Design review of a minibinder against a Saprospira ABC transporter ATPase

This site asks a binder to cover aromatic and aliphatic side chains that lie among charges of both signs, on a surface made of helices, strands and loops. Burying the nonpolar parts is favorable, but any polar group stripped of water along the way needs a new partner. The target is an ABC transporter ATPase from Saprospira, possibly a single domain of it.

Target sequence: MANFDAFSPNSRLWIYQGQRPFTAEEQAEWNPKLQAFASSWLSHQRQLKAWGGILQDYFVVLMVDEEQADASGCSIDKSVAFIKEMSQATGQDLFERMFFLYRNEEGQIEGLPSTDFAAAFAEGKIKADSPVFNNLVQTKAELESKWEIPLEESWHKNFV

Starting binder, 93 residues: MRAGLSEEQRQLLIAAEFERELDRLPSAVREYLTENRDEVLENIQDAPEGAPLFFALGAYMANDAAELEGFSDEELLAAGVDSEVIREFREQQ

Computed backbone of the complex, before any changes:
Amino acid sequence: MANFDAFSPNSRLWIYQGQRPFTAEEQAEWNPKLQAFASSWLSHQRQLKAWGGILQDYFVVLMVDEEQADASGCSIDKSVAFIKEMSQATGQDLFERMFFLYRNEEGQIEGLPSTDFAAAFAEGKIKADSPVFNNLVQTKAELESKWEIPLEESWHKNFV
Amino acid sequence: MRAGLSEEQRQLLIAAEFERELDRLPSAVREYLTENRDEVLENIQDAPEGAPLFFALGAYMANDAAELEGFSDEELLAAGVDSEVIREFREQQ
């Protein structure tokens, strides 16, 4: 079950995103699989304190509280293999990083390839204060405070 | 950001960011970048201020046809290569 709120603010994150929202059926299938993966995720034969789930219909998040055991080496390989399996099963490129998600004026998440994003900004469809998703945040605390931020405060501004 | 750092501090920050990027890569790409660490770091340490490190890594991976040929689309995407660059390369083969 979701005990995301109980994790330490320093918990380490990995964020992957799709180009379209996961369907309700996909979320019903993959949220339990992400949680099961997290529950069995080992590092150096030790169980990681980990969480896995889909956030905001687009984002696959893995989180580890490294107070007791660090994710490294073979444990990272297993998480990458899991994400690859999910990417193939859902038909979404979860490793794609040059597809930019933002909130439109209605507050809905939309996405564009980086070049189309730049054109949309030049046309005024996307503005300096439009929220974007900084998937480079590294900790739970950063996810809560710096993930969804204005374009002008994000690395995305370097592509417009 | 890296603003206000000495050159030595900036290089350490870039190296730390590089190590974190390795931790989200498929093993084939991670091993390749690790084996070529000094060359990769040398090529990406002049990344534009404010640009994410994955963009510099993707440009590094896309610079040579051998790298584009040697890795799958998913591996290249994870490394930061633009999907349009990959598509155009595959179409020219």
């Amino acid at each position: 079950m979701a005990n995301f709120d109980a994790f330490s603010p320093n918990s380490r994150l990995w964020i992957y995103q799709g180009q379209r929202p996961f369907t309700a059926e996909e979320q019903a299938e993959w949220n339990p699989k992400l949680q099961a993966f997290a529950s069995s995720w080992l590092s150096h034969q030790r169980q990681l304190k980990a969480w896995g789930g889909i956030l905001q219909d687009y984002f696959v998040v893995l989180m580890v509280d490294e107070e007791q055991a660090d994710a490294s080496g073979c444990s990272i390989d297993k998480s990458v293999a899991f994400i690859k399996e999910m990417s193939q099963a859902t038909g979404q490129d979860l490793f794609e990083r040059m597809f930019f998600l933002y909130r439109n004026e209605e507050g809905q998440i939309e996405g564009l390839p980086s070049t189309d994003f730049a054109a949309a900004f030049a046309e005024g469809k996307i503005k300096a204060d439009s929220p974007v998703f900084n998937n480079l945040v590294q900790t739970k605390a950063e996810l809560e405070s710096k993930w969804e931020i204005p374009l002008e405060e994000s690395w995305h501004k370097n592509f417009v | 950001m890296r603003a206000g750092l000495s050159e030595e501090q900036r290089q350490l920050l870039i190296a730390a960011e590089f190590e974190r990027e390795l931790d989200r890569l498929p093993s084939a790409v991670r091993e390749y970048l690790t084996e070529n660490r000094d060359e990769v770091l040398e090529n990406i340490q002049d990344a534009p201020e404010g640009a994410p490190l994955f963009f510099a890594l993707g440009a590094y991976m896309a610079n040579d046809a051998a790298e584009l040929e040697g890795f799958s689309d998913e591996e290249l995407l994870a490394a930061g290569v633009d999907s349009e660059v990959i598509r155009e390369f595959r179409e020219q083969q």

All structures and effects on binding here are computed, not measured, and reflect how a structure prediction model judges the interface. Every mutation is in the binder and is made on the current lead, the best design up to that point.

D46G removes an aspartate from binder helix 2 that has no stable contact with the target. The D46G form is predicted to perform better than the starting design. Glycine makes no stable contact either, but the pose shifts. Binder E21 trades a salt bridge with target R97 for a hydrogen bond to target Q138, which binder R20 releases. Binder D23 gains a backbone hydrogen bond to target R12, and binder R24 moves near that same positive residue. The benefit appears indirect, and the contacts do not single out a cause. This mutant becomes the current lead.

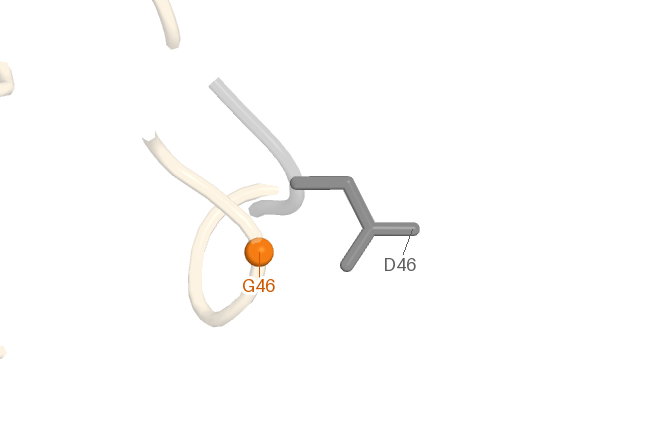
D46G is shown with no target residue near enough to draw; close-ups use gray for the old side chain, orange for the new and blue for the target. These views use one predicted model apiece and draw its polar contacts as dashes; a bond that most other predictions lack is treated as absent in the text.

R24S shortens a helix 1 arginine that lies against target W14 and Q138, hydrogen bonds to the backbone of target L13 and Q138, and makes a backbone hydrogen bond with W14. It also sits near the like charge of target R12. Predicted binding under R24S is severely impaired. The model cannot place the binder reliably, which suggests that the arginine's contacts far outweigh any repulsion.

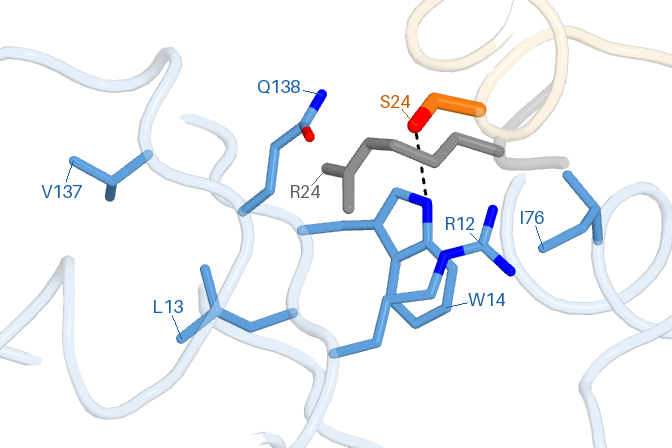
R24S is shown with target R12, L13, W14, I76, V137 and Q138.

R24V puts a branched hydrocarbon in place of the same arginine, beside target L13, W14 and Q138. In silico, affinity declines sharply relative to the current lead. Again no dependable pose emerges. Valine, like serine, probably lacks the reach and the hydrogen bonding needed to engage the target backbone.

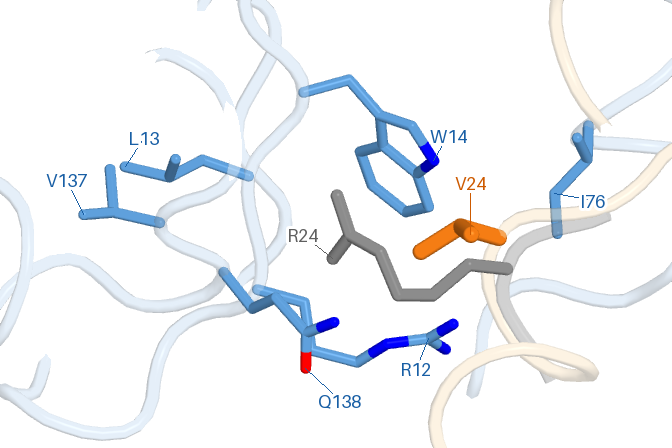
R24V is overlaid on the earlier pose, with target R12, L13, W14 and Q138 among its neighbors.

R30K changes a helix 2 arginine that only grazes target S72 and G73. Our model estimates that it diminishes binding. Lysine finds no lasting contact, and binder R24 loses its hydrogen bond to the backbone of target Q138. Since the charge is kept, arginine's shape or reach may help seat the binder.

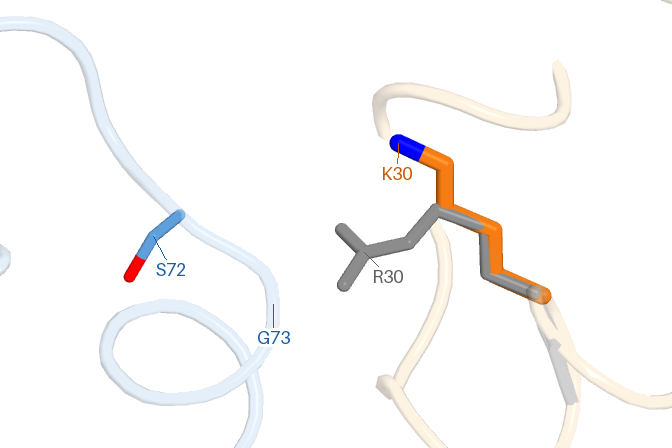
R30K is shown with target S72 and G73.

F54I replaces a helix 3 ring that rests against target R97 and L136. With F54I in place, the binder is predicted to outperform the current lead. Isoleucine keeps only the L136 contact, while binder A78 gains a backbone hydrogen bond to target R97 and binder R24 loses its bond to the target Q138 backbone. A more compact hydrophobic group may let helix 5 settle against the target. F54I is carried forward with D46G.

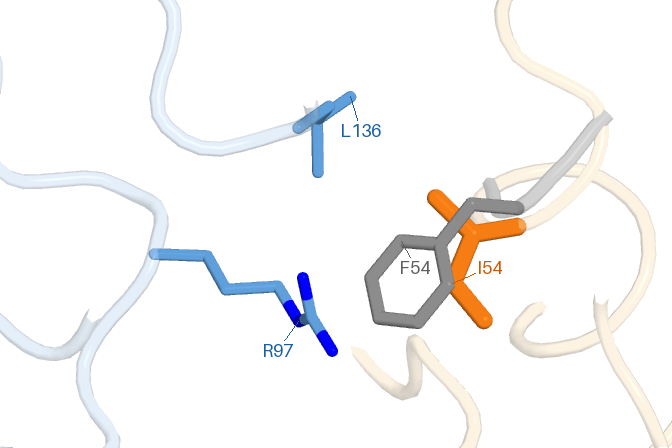
F54I is shown with target R97 and L136.

I54T makes the side chain against target L136 smaller and more polar, while keeping its branching. The I54T form is predicted to perform much worse than the current lead. No reliable binding pose remains. Branching alone seems insufficient, and a hydroxyl is probably a poor partner for leucine.

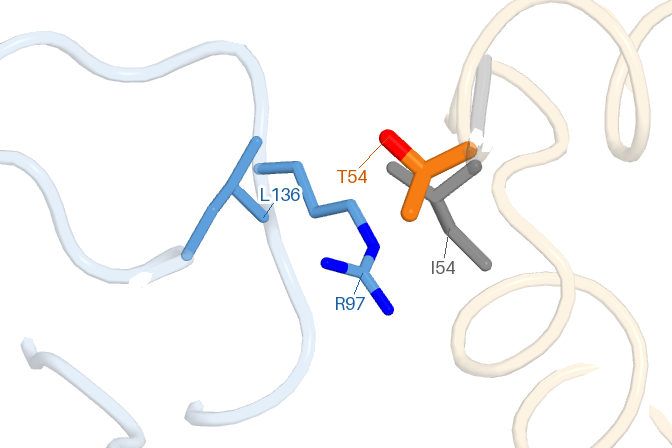
I54T is overlaid on the earlier pose beside target R97 and L136.

S83V removes a helix 6 hydroxyl that hydrogen bonds to target E96. Modelled binding under S83V is impaired. Valine merely brushes target D93 and E96. Binder E74 gains contact with target V80, but binder R24 loses its backbone hydrogen bond to target W14. This acidic edge likely prefers a hydrogen bond donor to a hydrocarbon.

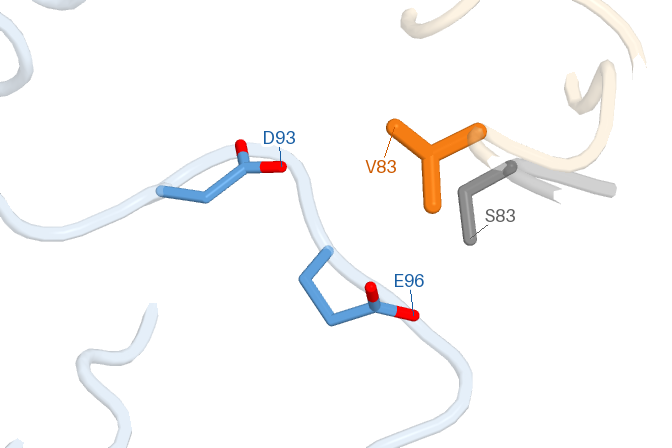
S83V is shown with target D93 and E96.

L77E introduces a negative charge in helix 5, where leucine touches target F95 and makes a backbone hydrogen bond to target R97. In silico, affinity falls far below that of the current lead. Glutamate keeps both interactions but brings its carboxylate near target D93 and E96, so repulsion is the likely cause.

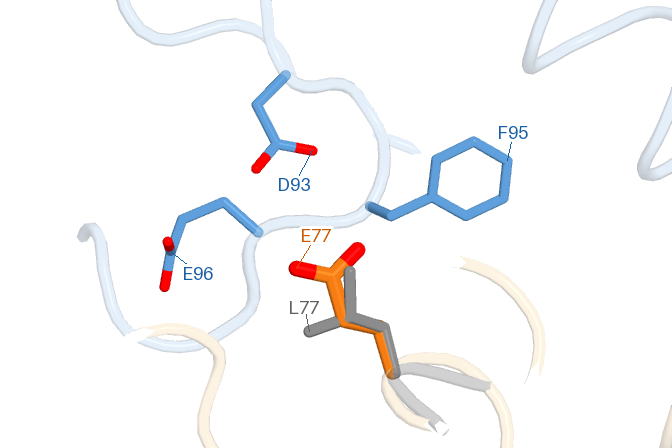
L77E is shown with target D93, F95 and E96.

E74R reverses the charge of a helix 5 glutamate that lies against target K84 and F95 and forms a salt bridge with the lysine. Our model estimates that it greatly diminishes binding. Arginine contacts target V80, A81 and K84, and binder F55 loses touch with target L136. The new packing probably cannot compensate for turning an attraction to K84 into a repulsion.

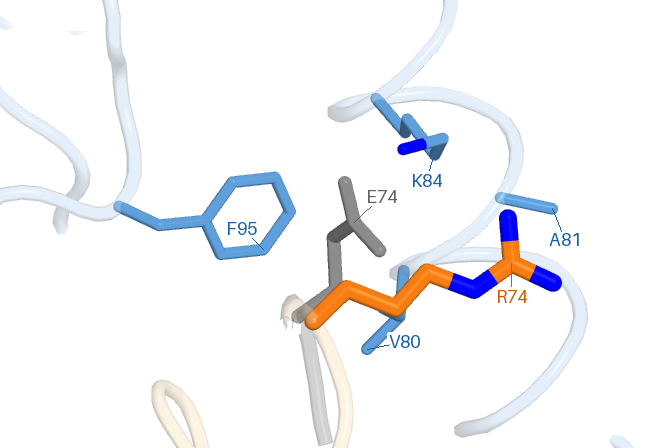
E74R is shown with target V80, A81, K84 and F95.

I54E places a carboxylate where isoleucine meets target L136, with target R97 nearby. With I54E in place, the binder is expected to underperform the current lead by a wide margin. The model finds no trustworthy pose. Any attraction to R97 is presumably outweighed by the cost of putting a charge against a nonpolar surface.

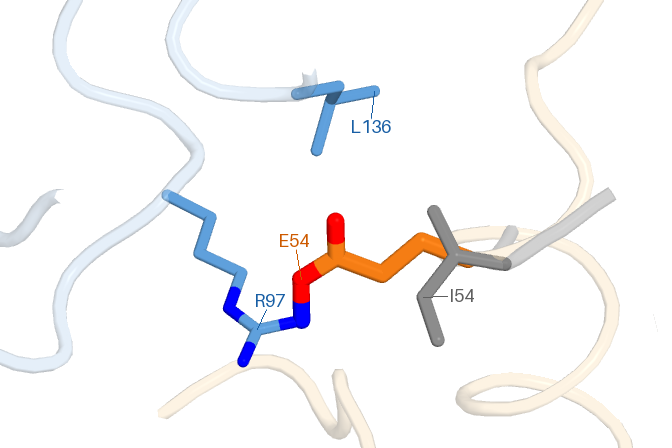
I54E is shown with target R97 and L136.

S27H enlarges a helix 2 serine that sits against target G73 and hydrogen bonds to target D77 through both side chain and backbone. The S27H form is predicted to perform worse than the current lead. Histidine retains the G73 contact and the backbone bond but loses the side chain bond. The small hydroxyl seems better placed than an imidazole to meet this aspartate.

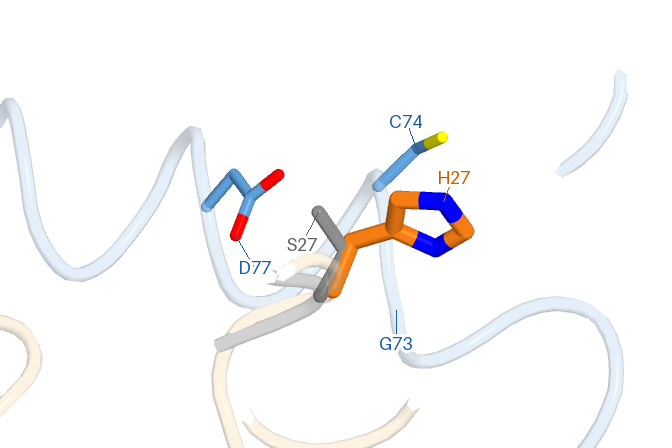
S27H is shown with target G73, C74 and D77.

L77V shortens the binder leucine that touches target F95 and has a backbone hydrogen bond to target R97. Predicted binding under L77V is impaired. Valine keeps both, so the contacts do not explain the loss. It may cover less of F95, and it is generally less favorable than leucine in a helix.

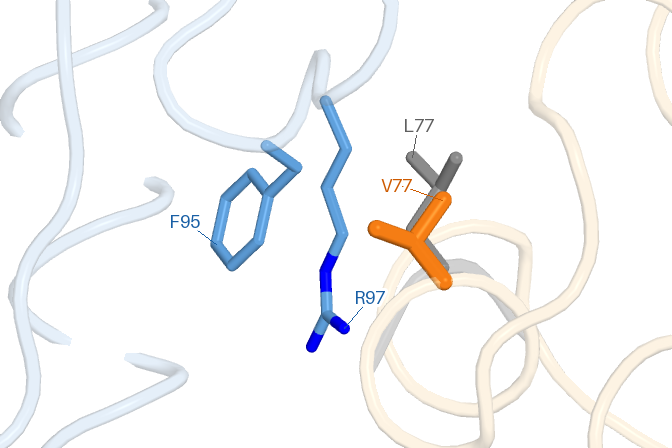
L77V is shown with target F95 and R97.

I54A trims the side chain against target L136 to a methyl group. In silico, affinity declines steeply relative to the current lead. Alanine loses L136 and makes a backbone hydrogen bond to target R97, while binder L77 and A78 lose theirs and binder E74 leaves target F95. Binder S83 gains a hydrogen bond to target D93, but binder D82 approaches the like charge of target E96. Hydrophobic bulk at position 54 apparently helps keep helix 5 in position too.

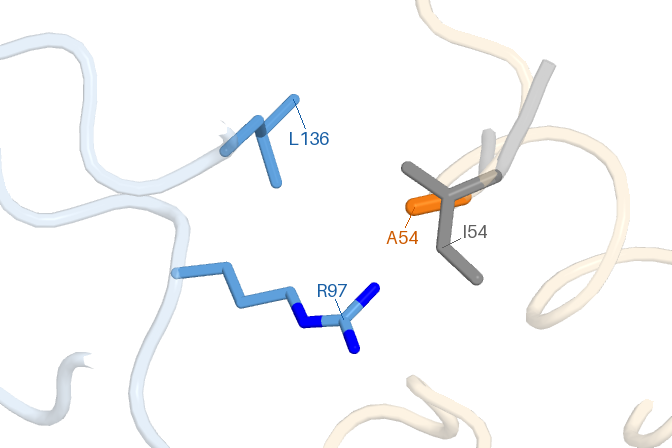
I54A is shown with target R97 and L136.

E21A removes the helix 1 carboxylate that hydrogen bonds to target Q138. Our model estimates that it diminishes binding. Alanine has no persistent contact, and binder F55 comes away from target L136. The polar link may therefore help steady the neighboring hydrophobic patch.

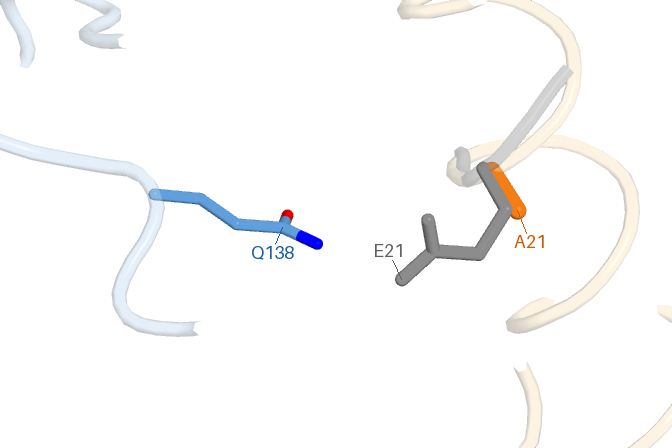
E21A is shown with target Q138.

L77Y puts an aromatic ring in place of the leucine that meets target F95 and R97. With L77Y in place, the binder is predicted to outperform the current lead. Tyrosine keeps the backbone hydrogen bond to R97 and spreads across target Y16, F95, E96 and R97. Binder E74 also reaches target V80, although binder A78 loses its backbone bond to R97. The larger, uncharged side chain probably fills this surface more completely. L77Y joins D46G and F54I in the current lead.

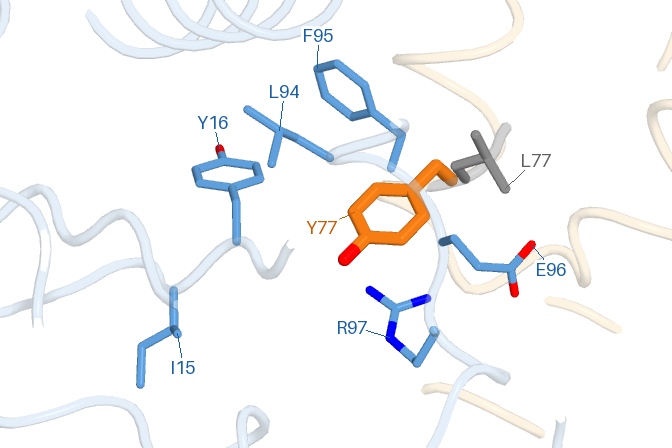
L77Y is shown with target I15, Y16, L94, F95, E96 and R97.

Y77T exchanges that ring, which spans target Y16, F95, E96 and R97, for a short polar side chain. The Y77T form is predicted to perform far worse than the current lead. Threonine keeps only the F95 contact and the backbone bond to R97. Hydrogen bonds return between binder R20 and target Q138 and between binder A78 and target R97, but they seem unable to replace the ring's broad packing.

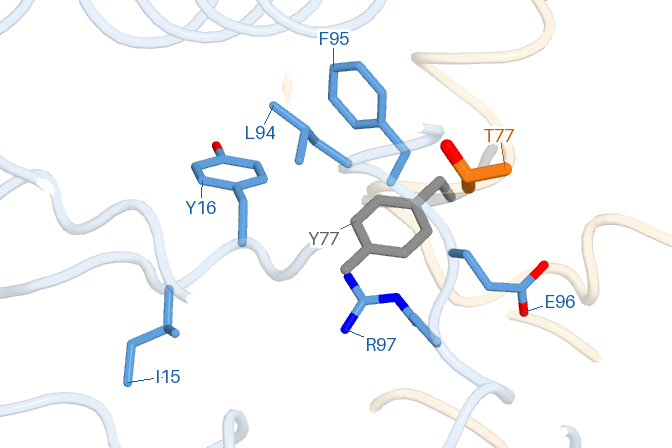
Y77T is shown with target I15, Y16, L94, F95, E96 and R97.

S27D substitutes an acid for the serine that touches target G73 and hydrogen bonds to target D77. Computed binding under S27D is severely impaired. The binder can no longer be placed with confidence. The likely reason is that a carboxylate now faces D77 where a hydrogen bond donor had been.

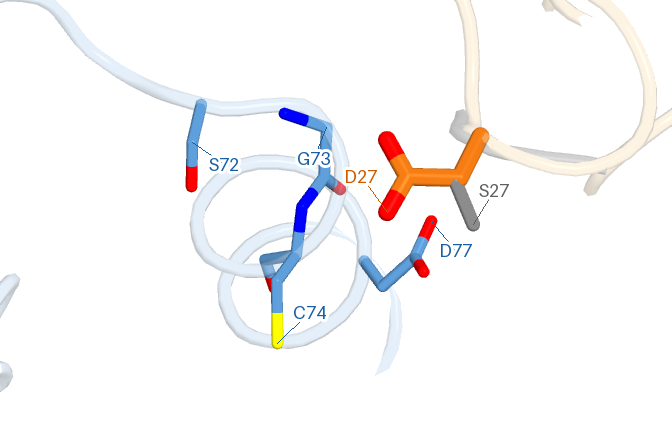
S27D is overlaid on the earlier pose beside target S72, G73, C74 and D77.

The best design overall is D46G+F54I+L77Y. It is predicted to bind far better than the starting design, and its interface is modelled with confidence.

Final sequence: MRAGLSEEQRQLLIAAEFERELDRLPSAVREYLTENRDEVLENIQGAPEGAPLIFALGAYMANDAAELEGFSDEELYAAGVDSEVIREFREQQ

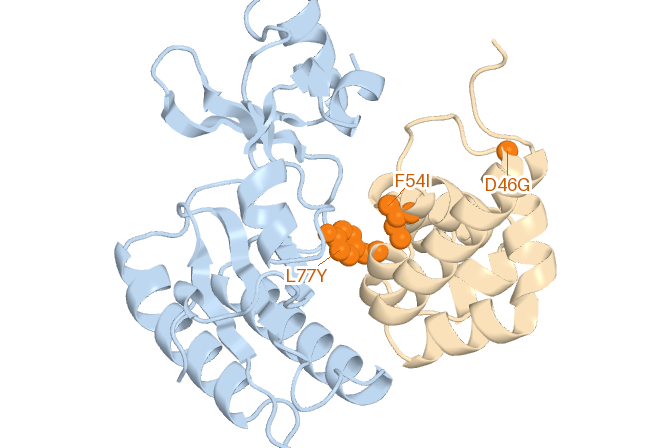
The whole final complex shows the target in pale blue and the binder in pale orange, with side chains that differ from the start as orange spheres.

The predictions favor a binder with a fitted hydrophobic center. Binder position 54 does best with isoleucine against target L136, ahead of phenylalanine and far ahead of the small, polar or charged residues tried. Position 77 does best with tyrosine lying across target Y16 and the loop from F95 to R97. Binder P52 and F55 also cover target L136 and W155, though neither is tested by mutation. Glycine is favored over aspartate at binder position 46, apparently through an indirect effect on the pose.

Around that center, the predictions favor matched polar partners. Binder R24 supplies a long side chain that reaches the target strand at L13 and W14, and binder E74 supplies a negative charge for target K84. Binder S27 and S83 offer small hydroxyls to target D77 and E96, respectively, and binder E21 accepts a hydrogen bond from target Q138. Binder R30 is worth keeping despite its light contact. The changes predicted to cost most, and so the first to avoid, are shortening R24, making position 54 small or polar, replacing the ring at 77 with a short side chain, and setting like charges together with an acid at binder position 27 or 77 or a base at 74.